# Designing a minibinder for a Bacillota phosphatase-domain protein

The target is a phosphotyrosine protein phosphatase I domain-containing protein from Bacillota.

Target sequence: MIRIKLLFICSRNKWRSLTAETIFQGVGGHEVRSAGTEEYARIKVNEGHVGWADLIFAMEKKHVRRLQDRFSHALINKKVICLHIPDDYGYMDEDLIGLLQSGVSEYIEVSEYDTGRKRVSKNGAAL

Starting binder sequence: QFKYKFTPEQLRLMRALRAYVVRNDLDDAKARIANDYQRAIIRSGDTAEAERLYQEGMKALKQ

Co-folded model of the target and the binder:
């Protein structure tokens, strides 16, 4: 299993990206951080966040563009995925959680639902 | 740890709607439509309803 560093980005880091950090924290052994693109964000994204991340999830196309505009050099060889989740959700909204799980699980092992259960063991390593 | 349960079929249909938005670089209005149908699929009561919602969503995205 590959363990990677995930960065979640929205505008203010109060709702969408903070929810993602909360629900994926510790899942699959991945390290998770979140930040926002706006000046008044709870945590404003910086070059350190971008350099740290193996994979970056942005909520909307404008966030992808803002990252590219501000951190073009640090983003060389980094994948930025747009989840297309609009600014309609509060922190820990049940629909938001489902949308995040659906979108993120397409790219990485972050939930038991998507990773499956032990189906075929390669000679007995139990977890 | 937060678990959100939906069936493999619901997941497949939700992913397909989002994938269409991504592949065709659709605008924010269309992304919102896809988001709304994904929400409806999360709340669907059976596979037939989920499939119907998927087809309606795809039709809306293709307009």
């Amino acid at each position: 299993m590959i363990r990677i560093k995930l960065l979640f980005i929205c505008s203010r880091n109060k709702w969408r990206s903070l929810t993602a950090e909360t629900i994926f924290q510790g899942v699959g052994g991945h390290e998770v951080r979140s930040a926002g693109t706006e000046e008044y964000a709870r945590i404003k994204v910086n070059e350190g966040h971008v350099g740290w991340a193996d994979l970056i999830f942005a909520m909307e196309k404008k966030h992808v563009r803002r990252l590219q505009d501000r951190f073009s050099h640090a983003l060389i060889n980094k994948k930025v995925i747009c989840l297309h989740i609009p600014d309609d959700y509060g922190y820990m909204d049940e629909d938001l959680i489902g949308l995040l799980q659906s979108g993120v699980s397409e790219y990485i092992e972050v939930s038991e639902y998507d990773t499956g259960r032990k189906r075929v063991s390669k000679n007995g390593a139990a977890l | 740890q937060f678990k959100y349960k939906f069936t493999p079929e619901q997941l497949r249909l939700m992913r397909a709607l989002r994938a269409y938005v991504v592949r065709n670089d659709l605008d924010d209005a269309k992304a919102r439509i896809a988001n709304d149908y994904q929400r409806a699929i999360i709340r669907s009561g059976d596979t037939a309803e989920a499939e119907r919602l998927y087809q309606e969503g795809m039709k809306a995205l293709k307009q």

Every structure and outcome here is a computed view of the interface, not a laboratory measurement.

## Trial 1: V21Y

How is predicted binding affected by V21Y?

Prediction: Negatively, and by a lot.

Val21, in the binder's first helix, rests against the target's His84. With tyrosine there, the binder has no reliable placement on the target. A plausible reading is that a large aromatic ring cannot fit where the compact valine sits. The starting sequence remains our working design.

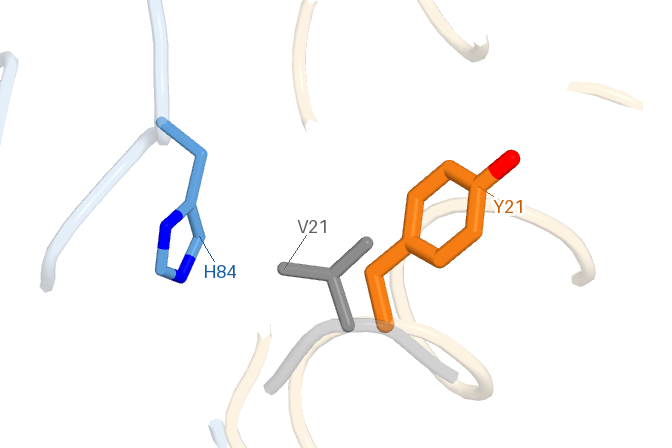
V21Y beside target His84, with the old side chain gray, the new one orange and the target blue. Dashes in these pictures mark polar contacts in a single prediction; a bond that most other predictions lack is treated as absent in the text.

## Trial 2: E9D, Q38S and R43M

Can we make E9D, Q38S and R43M without losing predicted binding?

Prediction: No, binding likely drops sharply.

Binder Glu9, in the first helix, has no steady partner. In the second helix, Gln38 lies against target Leu99, and Arg43 forms a salt bridge with target Asp95. The variant finds no convincing pose. Shortening residue 38 or removing the charge at 43 could be responsible, but we cannot separate the mutations. All are dropped.

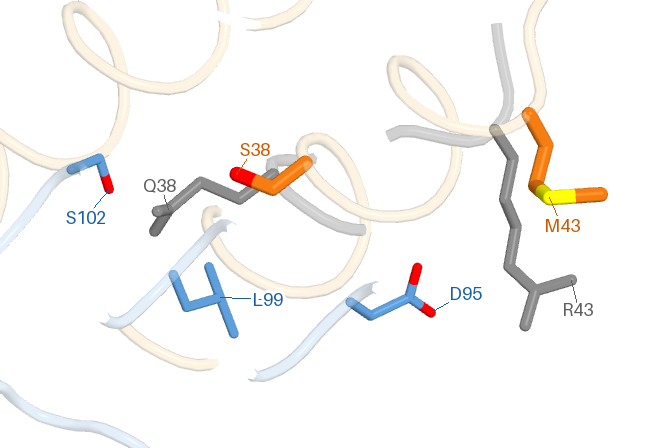
Q38S and R43M with target Asp95, Leu99 and Ser102.

## Trial 3: P8Y, R15Y and R18L

Do P8Y, R15Y and R18L improve modelled recognition of the target?

Prediction: No, recognition worsens greatly.

All sit in the binder's first helix, where Pro8 makes no lasting target contact. Arg15 hydrogen-bonds to target Ser105 and leans on Glu106. Binder Arg18 hydrogen-bonds to the target's Cys82 backbone and Tyr107, lies against Leu83 and Gly103, and pairs with Glu106. The variant cannot be placed with confidence. Disrupting this polar network is a likely cause, though no single mutation can be blamed. None is kept.

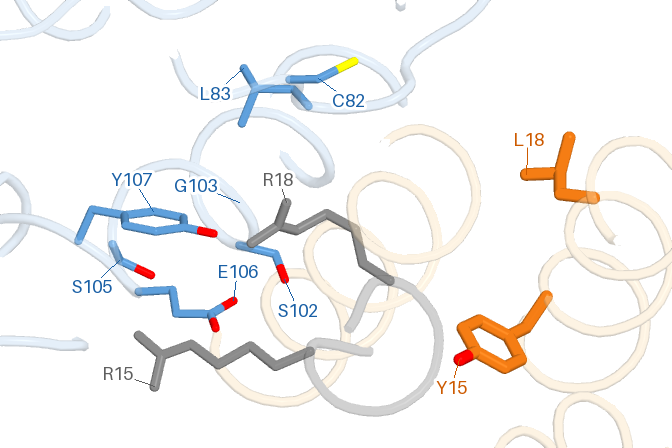
R18L and R15Y laid onto the working design's pose, near target Cys82, Ser105, Glu106 and Tyr107.

## Trial 4: R18G and Q38A

Is predicted binding impaired by R18G and Q38A?

Prediction: Yes, severely.

Glycine removes the binder side chain that reaches target Cys82, Leu83, Glu106 and Tyr107, and it tends to destabilize helices. Alanine at 38 offers less reach toward target Leu99. No dependable pose emerges, and either mutation could contribute. We leave the working design alone.

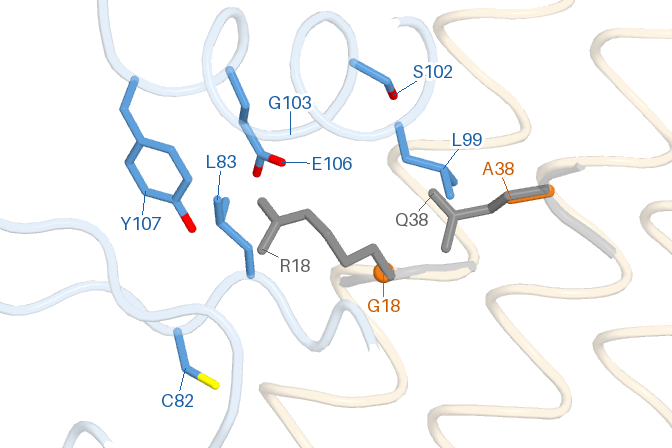
R18G and Q38A laid onto the working design's pose, near target Cys82, Leu83, Leu99, Glu106 and Tyr107.

## Trial 5: R39V

What does R39V do to predicted binding?

Prediction: It improves it.

Arg39, in the binder's second helix, touches target Tyr89 and forms a salt bridge with Asp95. Valine gives up the charge pair and nestles against the target's Asp95 and Leu99. Binder Asn35 also moves its packing from Tyr89 to Leu99. Covering that hydrophobic leucine seems worth more than a salt bridge from a long, flexible side chain. R39V enters the working design.

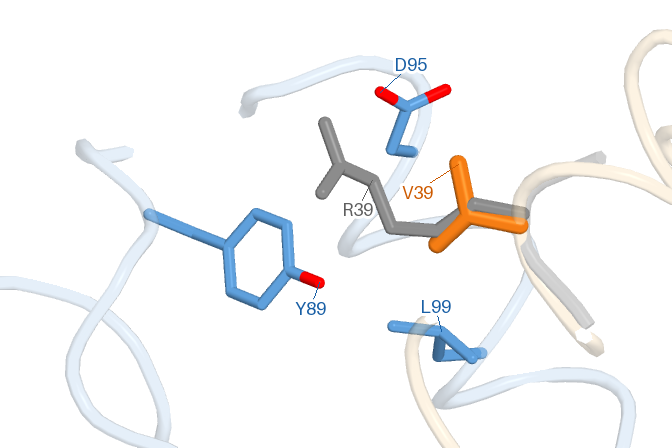
R39V with target Tyr89, Asp95 and Leu99.

## Trial 6: K5Y

Can we introduce K5Y without sacrificing predicted binding?

Prediction: Yes, binding should hold steady.

Lys5, in the binder's opening loop, pairs with target Glu94, touches Ile97 and Gly98, and hydrogen-bonds through its backbone to Gln101. Tyrosine finds no steady partner, and binder Phe2 loses contact with target Phe24, Val27 and Gln101. These loop contacts apparently contribute little. With nothing gained, we keep lysine.

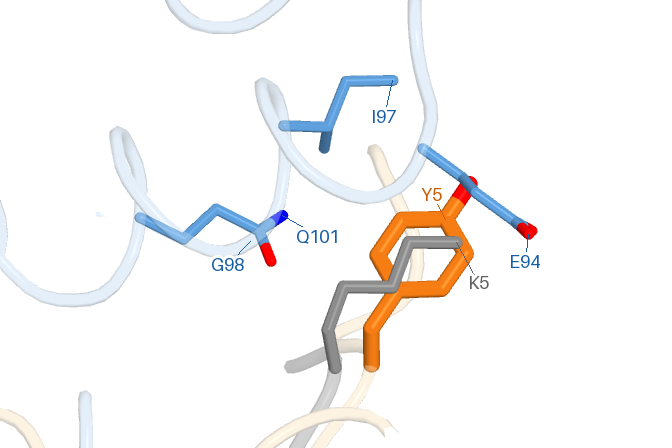
K5Y with target Glu94, Ile97, Gly98 and Gln101.

## Trial 7: R15Q and Q38R

Do R15Q and Q38R confer better modelled recognition?

Prediction: Yes, recognition improves.

In the binder's first helix, Gln15 retains a hydrogen bond to target Ser105, while its backbone partner switches from Ser105 to Ser102. In the second, Arg38 stays against target Leu99 and also reaches the backbone of His84. Arginine's length and hydrogen-bond donors suit such a reach, but the gain belongs to the pair of mutations. Both are carried forward.

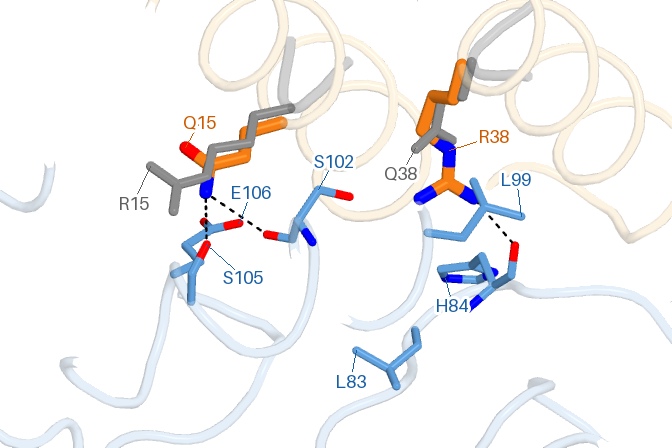
R15Q and Q38R with target His84, Leu99, Ser102 and Ser105.

## Trial 8: Y4L

Does Y4L impair predicted binding?

Prediction: No, it is preserved.

Tyr4, in the binder's opening loop, lies against target Gln101, Ser105 and Tyr113 and hydrogen-bonds to Ser105. Leucine keeps the packing with Gln101 and Tyr113, suggesting that the ring and its hydroxyl are dispensable. The working design retains tyrosine.

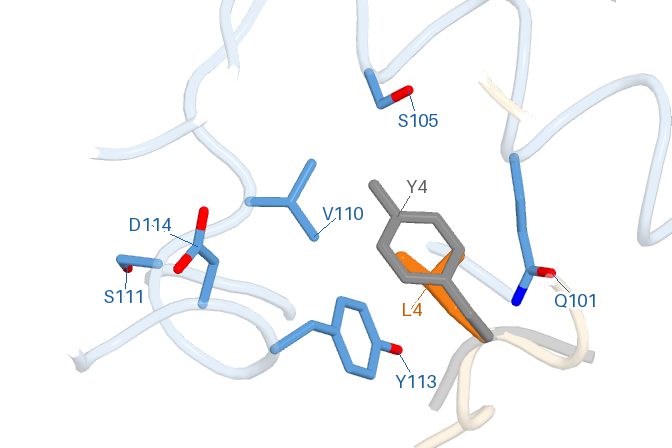
Y4L with target Gln101, Ser105, Val110 and Tyr113.

## Trial 9: R18K

How does predicted binding respond to R18K?

Prediction: It weakens.

Lysine at binder position 18 still touches target Leu83 and still pairs with Glu106. What disappears is the hydrogen bonding to the Cys82 backbone and Tyr107, along with the packing against Tyr107. We can infer that positive charge alone is not enough here: shape and hydrogen-bonding reach seem to matter. Arg18 stays.

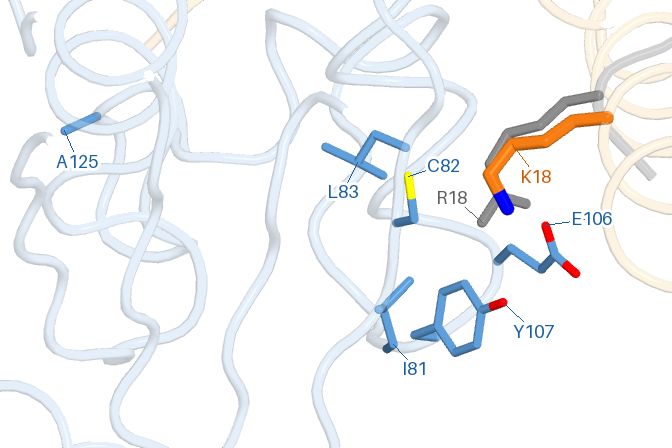
R18K with target Cys82, Leu83, Glu106 and Tyr107.

## Trial 10: F2M

Can we order F2M without worrying about predicted binding?

Prediction: Yes, binding should stay about the same.

Phe2, near the tip of the binder's opening loop, contacts target Ile23, Ile97 and Gln101. Methionine contacts Ile23, Phe24 and Gln101. One sizeable hydrophobic side chain appears to serve as well as the other on this largely nonpolar patch. We continue with phenylalanine.

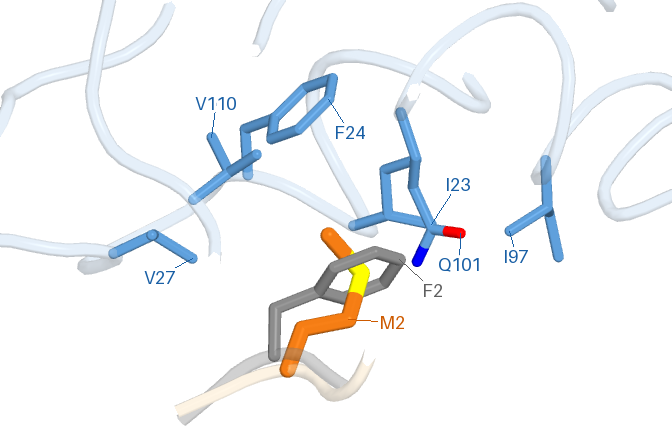
F2M with target Ile23, Phe24, Ile97 and Gln101.

## Trial 11: L11V, R32V and R43Y

Is modelled recognition improved by L11V, R32V and R43Y?

Prediction: No, it becomes far worse.

Leu11, in the binder's first helix, rests on target Ser102. In the second helix, Arg32 touches target Pro86 and pairs with Asp88, while Arg43 pairs with target Asp95. The variant yields no trustworthy pose. Removing positive charges opposite these aspartates may explain it, although the shorter residue 11 could also matter. We discard the set.

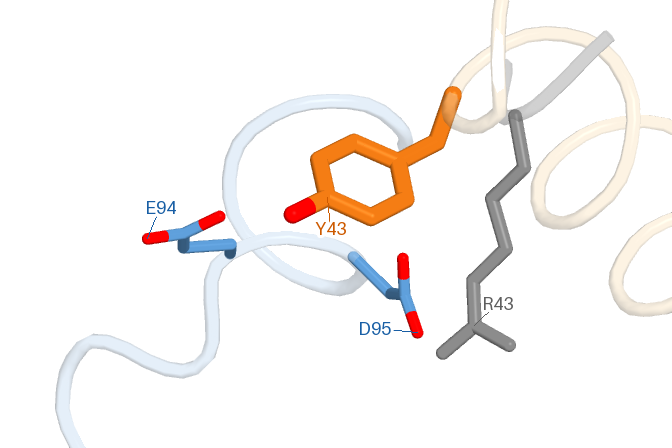
R43Y laid onto the working design's pose, beside target Glu94 and Asp95.

## Trial 12: A31L

Is predicted binding harmed by A31L?

Prediction: Yes, it is impaired.

Ala31, in the binder's second helix, sits against target His84, and leucine does too. The losses appear elsewhere: binder Arg18 stops packing against target Leu83, and binder Asn35 against target Leu99. The extra bulk may prop the surfaces apart. Alanine stays.

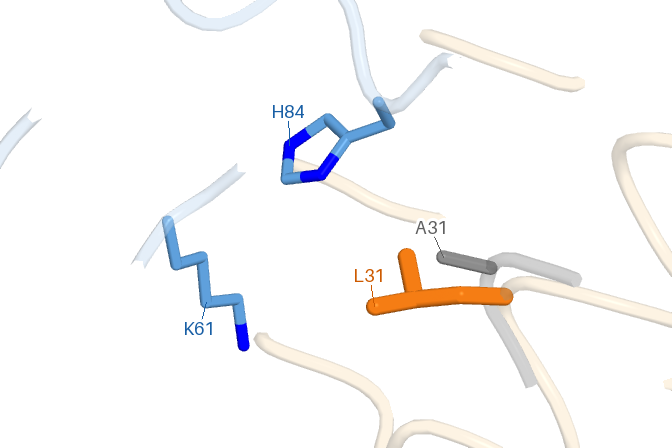
A31L with target Lys61 and His84.

## Trial 13: N35A, I42M and R43K

How is predicted binding affected by N35A, I42M and R43K?

Prediction: Positively.

All lie in the binder's second helix. Ala35 keeps asparagine's contact with target Pro86 but gives up Leu99 and a hydrogen bond to Tyr89. Binder Met42 touches target Asp95 and Gly98, where isoleucine touches Gly98 and Leu99. Binder Lys43 preserves the salt bridge to Asp95. The contacts do not readily explain the gain, and no mutation is tested alone. All three join the working design.

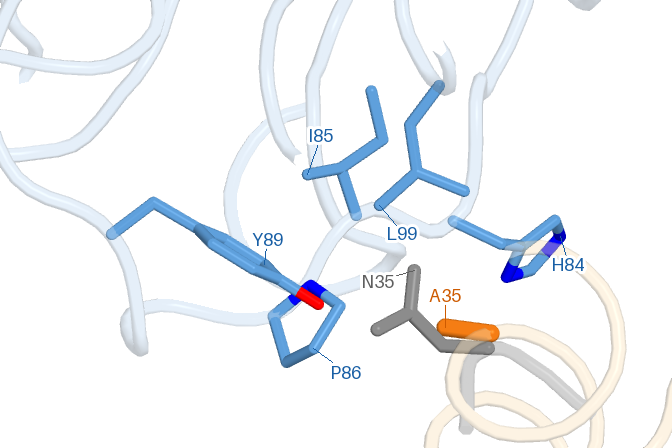
N35A with target His84, Pro86, Tyr89 and Leu99.

## Trial 14: K5R and V22A

Can we make K5R and V22A at no cost to predicted binding?

Prediction: Yes, binding should hold.

Arginine at binder loop position 5 loses lysine's salt bridge to target Glu94 and finds no stable replacement. Val22, in the binder's first helix, only grazes target Cys82 and His84, and alanine just brushes His84. Binder Met42 also loses touch with target Asp95. These contacts look peripheral, and neither mutation is adopted.

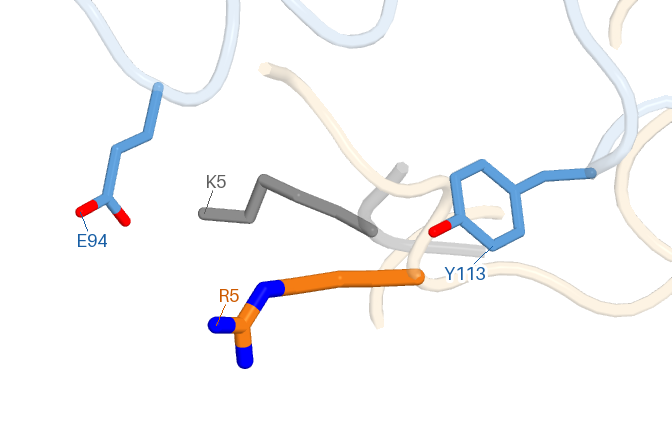
K5R with target Glu94 and Tyr113.

## Trial 15: Y4V and M42L

Do Y4V and M42L improve modelled recognition?

Prediction: No, recognition is essentially unaffected.

Binder Val4 keeps target Gln101 but loses tyrosine's contacts with Val110 and Tyr113. Binder Leu42 keeps target Gly98 but loses Asp95. In the binder's loop, Phe6 leaves Gly98, while Phe2 gains packing with target Met92 and a backbone hydrogen bond to Gln101. The loop may be compensating by rearranging. The working design is unchanged.

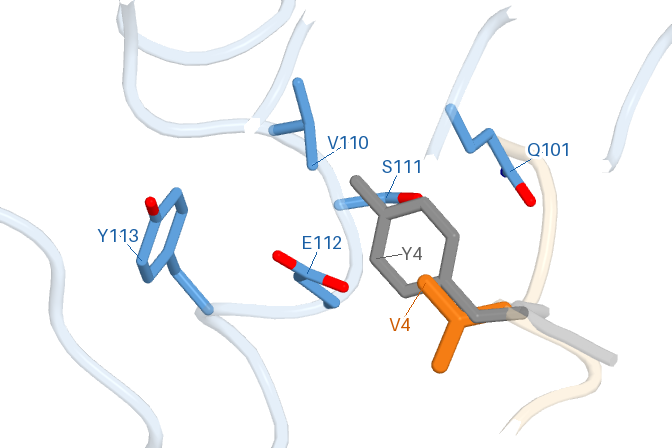
Y4V with target Gln101, Val110 and Tyr113.

## Trial 16: R18Y

Is predicted binding impaired by R18Y?

Prediction: No, it is preserved.

Binder Tyr18 lacks the salt bridge to target Glu106, yet it hydrogen-bonds to the Cys82 backbone and Tyr107 and lies against Leu83 and Tyr107. Recall that lysine keeps the charge, loses those hydrogen bonds and fares worse. This suggests that hydrogen bonding and packing matter more here than charge.

The comparison is imperfect because the pose shifts. Binder Arg38 loses its hydrogen bonds to the target backbone at Leu83 and His84, and binder Tyr4 leaves target Val110. Meanwhile, binder Phe2 gains target Met92 and Gln101, and binder Ala35 gains target Leu99. We keep arginine.

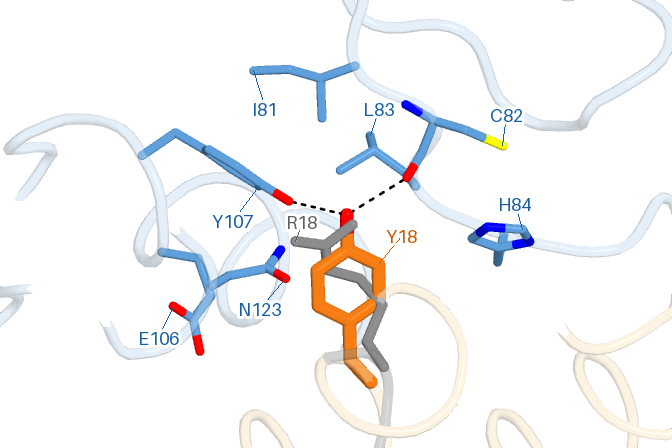
R18Y with target Cys82, Leu83, Glu106 and Tyr107.

## What does this target want from a binder?

The best design carries R15Q, N35A, Q38R, R39V, I42M and R43K. Its predicted binding is far better than that of the starting design, and its interface is modelled with confidence.

Final binder sequence: QFKYKFTPEQLRLMQALRAYVVRNDLDDAKARIAADYRVAIMKSGDTAEAERLYQEGMKALKQ

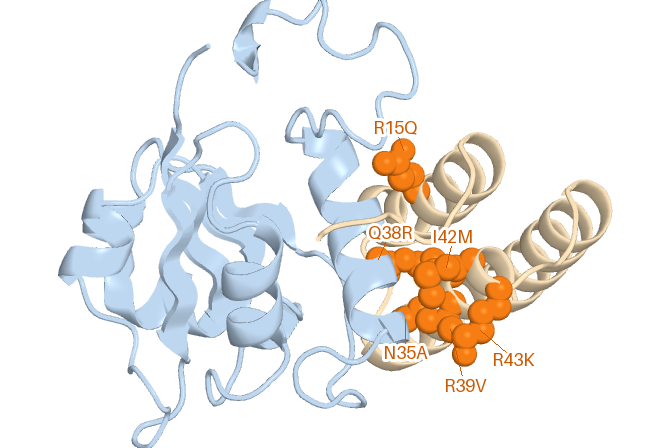
The whole final complex, with the target pale blue, the binder pale orange and the side chains that differ from the start as orange spheres.

In the binder's first helix, the predictions favor a residue 18 that can hydrogen-bond to the target's Cys82 backbone and Tyr107 while packing against Leu83 and Tyr107. Arginine and tyrosine both qualify, whereas lysine falls short. Opposite target His84, they favor small side chains, Val21 in the first helix and Ala31 in the second. Added bulk there is best avoided.

Along the rest of the second helix, they favor a compact, hydrophobic Val39 against target Leu99. Binder Arg38 and the first helix's Gln15, both hydrogen-bonding to the target's backbone, are favored as a pair, and Ala35, Met42 and Lys43 as a group. Keeping positive charges at binder positions 32 and 43, facing target Asp88 and Asp95, looks prudent, although those charges are only ever removed alongside other mutations.

The binder's opening loop is more forgiving: the substitutions tried at positions 2, 4 and 5 change its contacts while leaving predicted binding about the same.